Mutations in a minibinder against a Sordariales heme haloperoxidase family protein

The target is a heme haloperoxidase family profile domain-containing protein from Sordariales.

Target sequence: MRTSLLPALAAVSPVLAGFDTWAPPGPYDVRGPCPMLNTLTNHGFFPHDGQDIDRETTENALFDALHVNKTLASFLRADAYHGSVLAFNHTIFEETKSYWTDETVTLKMAADARYYRIKSSQATNPTYQMSELGDAFTYGESAAYVVLFGDKESQTVPRSWVEWLFEKEQLPQHLGWKRPATSFELNDLDKFMALIQNYTQEIEEPSCESRKQRRKPRGPSHFGF

Starting binder sequence: MNELIRFAVVVMFLFFFFSETYGYDEINDMLEEFLESLMKQKLSEEERKKVQKLLDMVRETKS

Computed backbone of the complex, before any changes:
Amino acid sequence: MRTSLLPALAAVSPVLAGFDTWAPPGPYDVRGPCPMLNTLTNHGFFPHDGQDIDRETTENALFDALHVNKTLASFLRADAYHGSVLAFNHTIFEETKSYWTDETVTLKMAADARYYRIKSSQATNPTYQMSELGDAFTYGESAAYVVLFGDKESQTVPRSWVEWLFEKEQLPQHLGWKRPATSFELNDLDKFMALIQNYTQEIEEPSCESRKQRRKPRGPSHFGF
Amino acid sequence: MNELIRFAVVVMFLFFFFSETYGYDEINDMLEEFLESLMKQKLSEEERKKVQKLLDMVRETKS
Repeated sequence: MRTSLLPALAAVSPVLAGFDTWAPPGPYDVRGPCPMLNTLTNHGFFPHDGQDIDRETTENALFDALHVNKTLASFLRADAYHGSVLAFNHTIFEETKSYWTDETVTLKMAADARYYRIKSSQATNPTYQMSELGDAFTYGESAAYVVLFGDKESQTVPRSWVEWLFEKEQLPQHLGWKRPATSFELNDLDKFMALIQNYTQEIEEPSCESRKQRRKPRGPSHFGF
Repeated sequence: MNELIRFAVVVMFLFFFFSETYGYDEINDMLEEFLESLMKQKLSEEERKKVQKLLDMVRETKS
């Protein structure tokens, strides 16, 4: 009985950063708007109070937890994110989830979610504006939950993993998630952002389907007839 | 994607799924707040110039 009871608070445990530890923020702990950074902080890959996070701590946390190449991680400033008062918007998250139409989420689904959420915002907000930086940011974010958190080789992630991560701010190891075996590199980010852009172009230019159906026999200059 | 935008995405790369739970019309304000916070940190002269250009870009969109 005495050692199998619920962990009431993390305050009594040795500080064990890693996959086997997790505690919600205490009353004086700081978190931010980023589900993954909050998750890693809850696990103790970052200081659990959410404060005094330097570059080296950030590089180590992202490498240890997610196998992100430390050079790629060296520009992230996790302490710049903690302390924000932005709140999780359940209605927005439900809209995003509506595009995850299978138990396996693909990059195409993520691209659809991004594209149509932008259209929804444009239709409902008369002062909608998006900087070039913000636009690029949405490409990276859409790719990352599929290929950084999920599997970059198959370009998929189980929907249950992403839902757990966002909703519990905990790594879904009980659902089969494991630290990726290969590192995530700057070239991976470039590749997968470009794939999201390509899927987006296919939505904007539906003639790709018409073009494929019409062009196969209709290139007379190639056939000479 | 140009060099400045690529630098920005790398710097802010792991803002980790924020946009999936917040409105896209909130992104510019959040990016401005983040870039202002980043300017308070120890940056090289080249990094500071790039962050300032990004901050100008976000602020111009709001006007």

All structures and effects described here are computed predictions, and none has been confirmed by experiment.

1. T61Y replaces the binder's Thr61, a third-helix residue that lies against target Gln129, Met130 and Ser131 and forms a backbone hydrogen bond to Gln129. Were the binder to take on T61Y, the predicted result would be little change in binding. Tyrosine meets the same residues without that bond, so its larger ring seems to find nothing new. The starting design remains the parent.

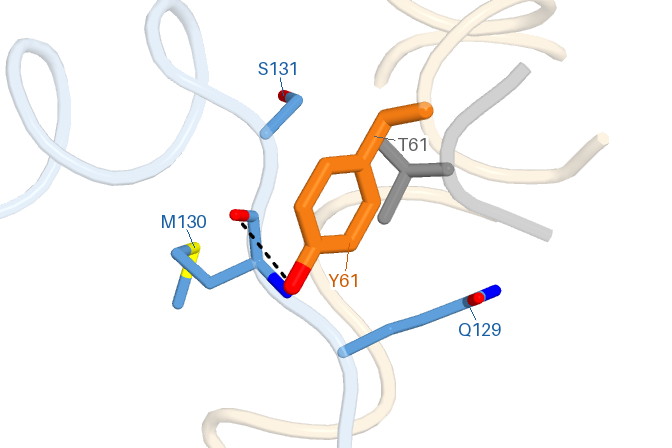
T61Y is shown beside target Gln129, Met130 and Ser131, with the old side chain gray, the new one orange and target residues blue. In every panel, a dashed line is a polar contact in that particular model; the discussion ignores those that don't recur across predictions.

2. F15Y adds a hydroxyl to Phe15, which projects from the binder's long loop toward target Tyr81 and Phe137. The F15Y variant is predicted to bind the target about as well as the parent and is not kept. Tyr15 retains Tyr81 but exchanges Phe137 for Leu37, Leu76, Arg77 and Ala78, apparently an even trade.

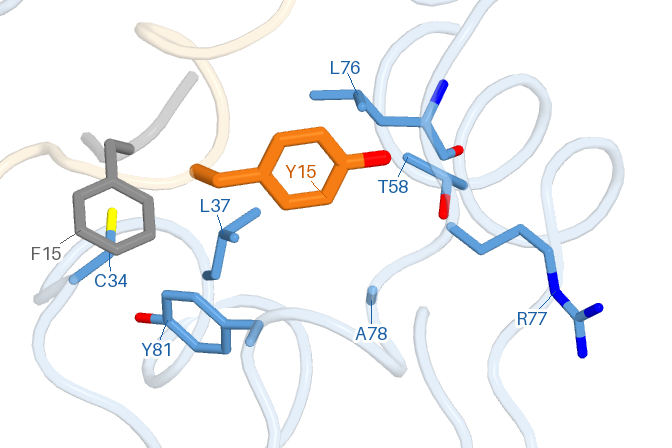
F15Y is shown with target Leu37, Leu76, Arg77, Ala78 and Tyr81.

3. V9I lengthens Val9, in the binder's first helix, where it rests on target Ala136, Leu189 and Met193. V9I appears inconsequential for predicted binding, and valine stays. Isoleucine preserves these contacts and also reaches target Phe137, suggesting that this hydrophobic patch has room for either branched side chain.

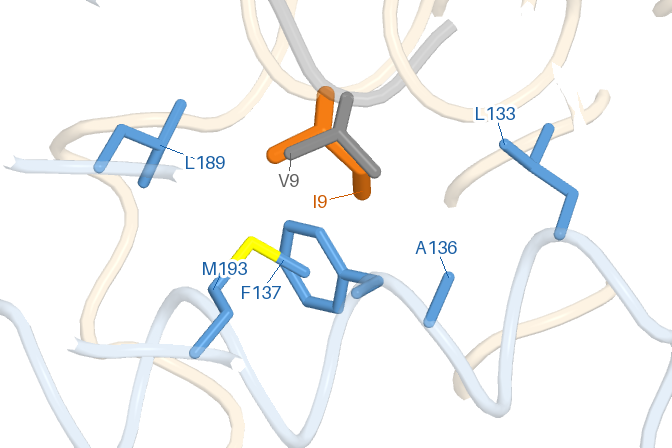
V9I is shown with target Ala136, Phe137, Leu189 and Met193.

4. G23D places a side chain at the end of the binder's long loop, where Gly23 only grazes target Ile92 and Arg117. In the computational screen, G23D is predicted to strengthen binding, and this mutant becomes the parent. Asp23 lies against Ile92 and hydrogen-bonds to target Ser121 and Asn125. The gain probably comes from a short carboxylate reaching polar partners that glycine leaves unused.

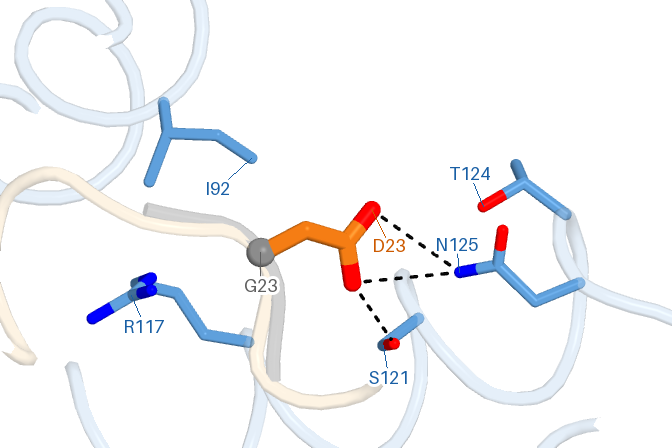
G23D is shown with target Ile92, Arg117, Ser121 and Asn125.

5. T21V exchanges a hydroxyl for a methyl group at the binder's Thr21, a loop residue that sits among target Phe88, Phe93 and Phe166 and shares a main-chain hydrogen bond with Asn89. If T21V is made, predicted binding stays about level, so the parent is retained. Valine reproduces all these interactions, which implies that the hydroxyl contributes little.

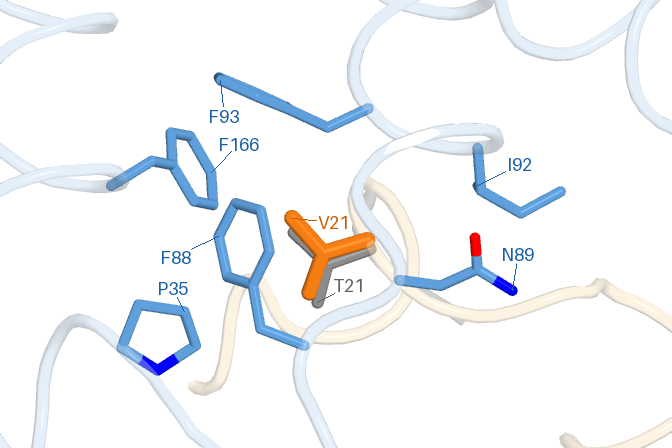
T21V is shown with target Phe88, Asn89, Phe93 and Phe166.

6. T21W puts a much larger residue in place of the same threonine, between the target's phenylalanines and beside Asn89. With T21W, predicted affinity will probably stay put, and the mutation is set aside. Tryptophan keeps the existing interactions and extends to target Pro33 and Pro35, while binder Glu20 comes close to the like-charged target Glu141. The site seems to accept bulk without rewarding it.

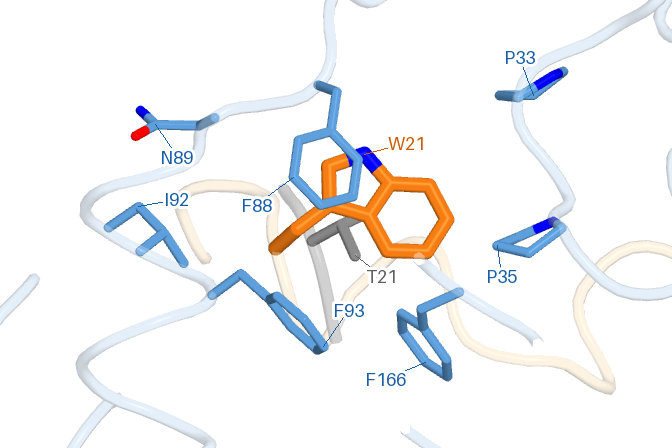
T21W is shown with target Pro33, Pro35, Phe88, Asn89, Phe93 and Phe166.

7. F18E and Y22M together remove aromatic rings from the binder's long loop. Phe18 contacts target Pro33 and Phe137, and its backbone bonds to Glu141. Tyr22 contacts target Pro33, Leu86, Ala87 and Phe88, hydrogen-bonds to the main chain at Pro33 and Leu86, and bonds through its own backbone to Arg117. Were the binder to take on both, the result would be an improvement in predicted binding, and both pass into the parent. Glu18 keeps Pro33, Met22 keeps Leu86, and the bonds to Glu141 and Arg117 survive. Binder Ser19 and Met30 now touch target Phe137. Relief of crowding is possible, but the contacts do not clearly explain the gain, and neither mutation can be credited alone.

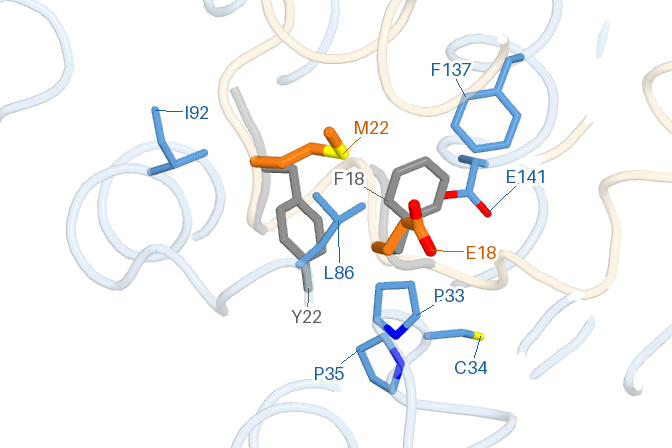
F18E and Y22M are shown with target Pro33, Leu86, Phe137 and Glu141.

8. L14I moves the side-chain branch of Leu14, a binder loop residue touching target Leu76 and Arg77. The L14I variant is expected to bind about as well as the parent and is not adopted. Isoleucine holds Leu76 and gives up Arg77, so the exact shape of this side chain seems to matter little.

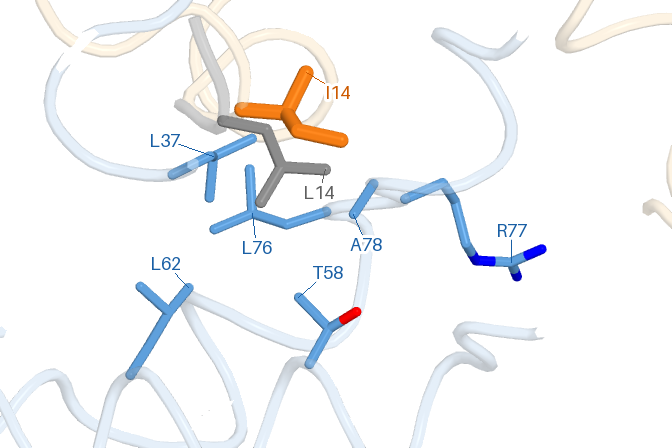
L14I is shown with target Leu62, Leu76 and Arg77.

9. Y24N and L31Q introduce amides into the binder's second helix. Tyr24 lies against target Arg114, Arg117, Ile118 and Thr138 and hydrogen-bonds to Arg117, while Leu31 covers target Leu133 and Phe137. The pair appears strongly detrimental to predicted binding and is discarded. Asn24 loses the tyrosine's partners, instead touching target Tyr128 and bonding to the backbone of Gln129, and Gln31 retains only Phe137. Binder Ser19 also loses its backbone bond to Arg117. Asparagine is probably too short to fill the ring's place, and glutamine too polar for a hydrophobic patch, although their separate shares of the loss are unknown.

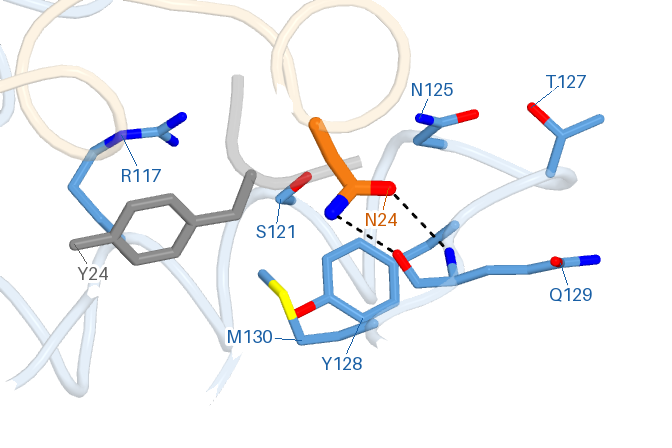
Y24N is shown with target Arg117, Tyr128 and Gln129.

10. A8G removes the methyl group of Ala8, which touches target Leu133 from the binder's first helix. In the screen, A8G is predicted to strengthen binding, and the mutant becomes the parent. Gly8 makes only marginal contact with Leu133, and binder Glu18 now lies near target Glu141, which carries the same charge. Neither change explains the gain. Glycine usually destabilizes a helix, but here it may let the binder settle slightly differently.

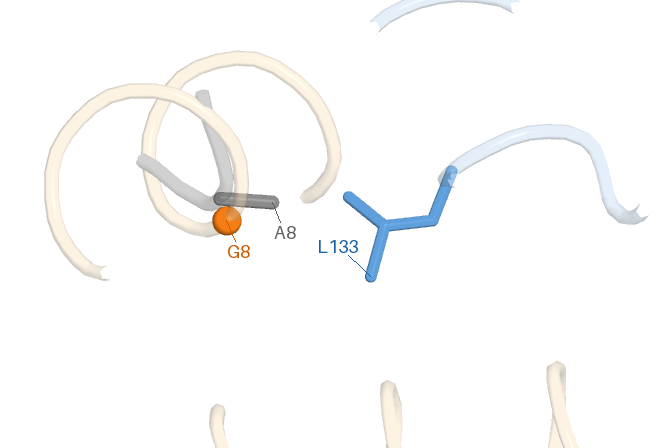
A8G is shown beside target Leu133.

11. V11A and T21S shorten Val11, which meets target Phe75 from the binder's first helix, and Thr21, which sits against target Phe88, Phe93 and Phe166. If both are made, computed binding holds roughly steady, and neither is carried forward. Ala11 still reaches Phe75. Ser21 loses Phe166 but keeps the other rings and the main-chain bond to target Asn89. That bond persists with every residue tried here, which may explain the position's tolerance.

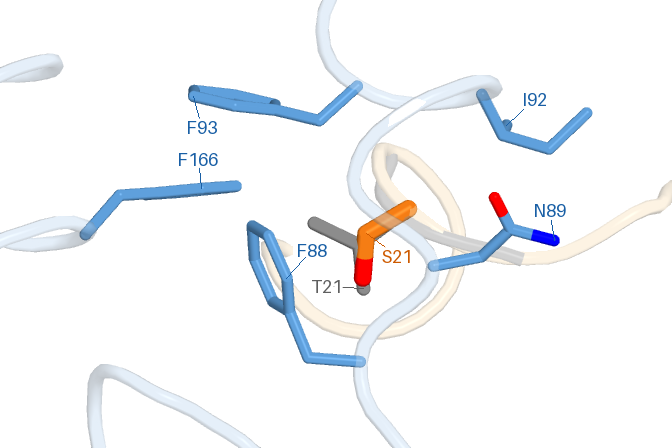
T21S is shown with target Phe88, Asn89, Phe93 and Phe166.

12. L14I is now applied to the parent carrying Gly8, in which the binder's Leu14 has no consistent target contact. With this mutation, predicted affinity will probably remain much the same, so leucine stays. Ile14 touches target Leu62, but its changing partners from one model to another suggest that it is not a firm anchor.

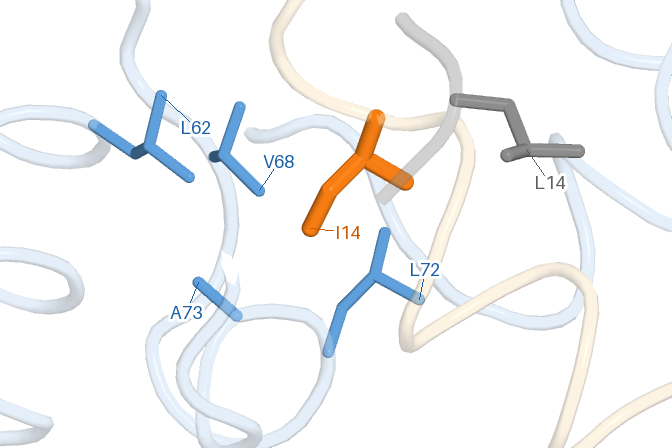
L14I is shown near target Leu62, Val68 and Leu72, with the old binder laid onto the new pose.

13. Q41T and S44T alter the loop between the binder's second and third helices. Gln41 rests on and hydrogen-bonds to target Arg77, whereas Ser44 has no regular partner. Were the binder to take on both, predicted binding would be essentially unchanged, and the parent stands. Thr41 loses Arg77 and only skims target Asp79 and Ala80, while Thr44 also finds no lasting contact. The bond to Arg77 therefore seems dispensable.

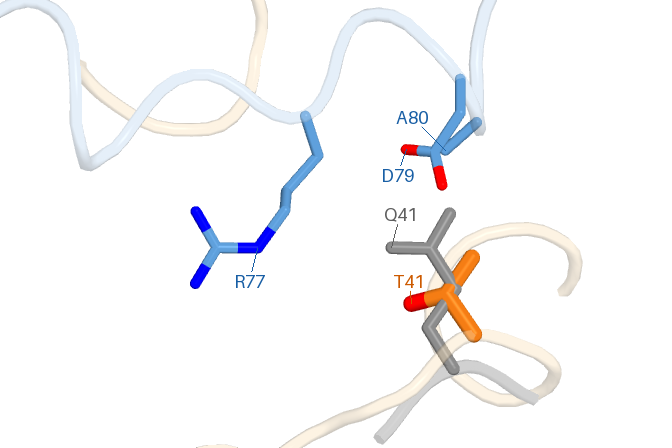
Q41T is shown with target Arg77, Asp79 and Ala80.

14. V10I enlarges Val10, which contacts target Leu72 from the binder's first helix, and is combined with Q41T, which again replaces the glutamine bonded to target Arg77. This variant is predicted to bind about as well as the parent and is not kept. Ile10 adds target Phe75 and Leu186, Thr41 hardly reaches Arg77, and the salt bridge between binder Glu47 and target Arg55 disappears. These changes may offset one another, or each may simply be minor.

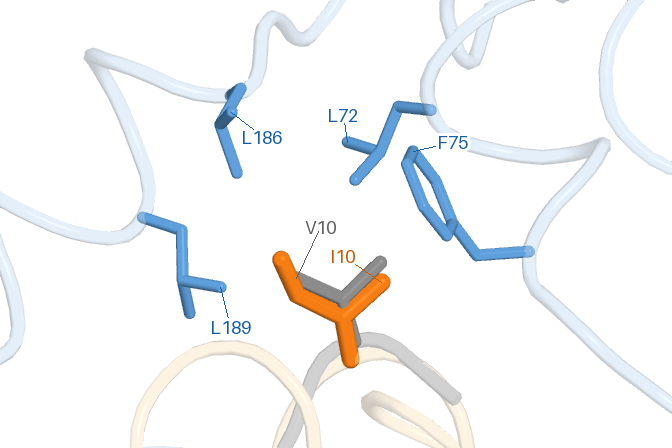
V10I is shown with target Leu72, Phe75, Leu186 and Leu189.

15. F15A removes the ring of the binder's Phe15, which in this parent only brushes target Glu141. F15A appears to make little difference to predicted binding and is not adopted. Ala15 touches target Phe137. Together with the earlier F15Y result, this suggests that the interface does not depend on a ring here.

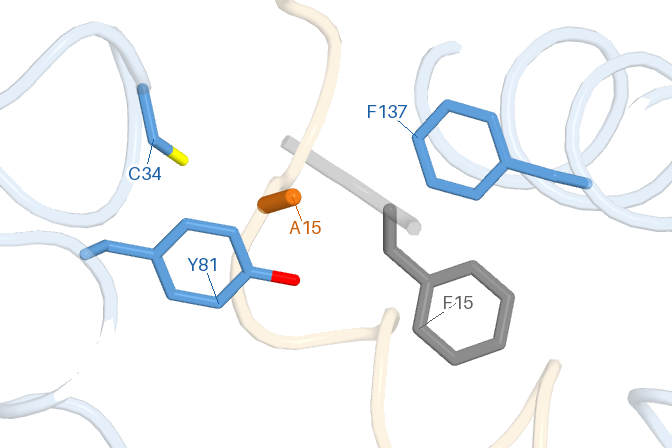
F15A is shown near target Cys34, Tyr81 and Phe137, with the old binder laid onto the new pose.

The best design is the tenth mutant, which carries A8G, F18E, Y22M and G23D. It is predicted to bind far better than the starting design, and its interface is modelled with confidence.

Final binder sequence: MNELIRFGVVVMFLFFFESETMDYDEINDMLEEFLESLMKQKLSEEERKKVQKLLDMVRETKS

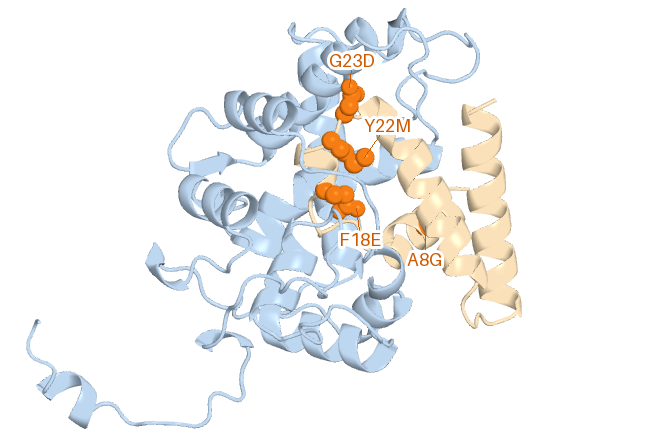
The final complex is shown with the target pale blue, the binder pale orange and the side chains that differ from the start as orange spheres.

The predictions favor a binder that combines hydrophobic coverage with well-placed hydrogen bonds. The clearest polar preference is for aspartate at binder position 23, facing target Ser121 and Asn125. In the second helix, they favor keeping the aromatic Tyr24 against target Arg117 and Ile118, and the nonpolar Leu31 over target Leu133 and Phe137. Replacing both with amides is the change to avoid.

The long loop holds target Glu141, Arg117 and Asn89 largely through its backbone. Binder Phe17 sits in a hydrophobic pocket that includes target Tyr145, Phe149 and Phe166, and binder Glu20 forms a salt bridge with Arg117, although neither was varied. The predictions prefer glutamate at 18 and methionine at 22, as a pair, to the original aromatics, and glycine to alanine at 8. Extra bulk at binder positions 9, 21 and 61 brings no predicted advantage, and positions 14, 15 and 41 tolerate the substitutions tried, so additional contacts alone are a poor guide to what this target favors.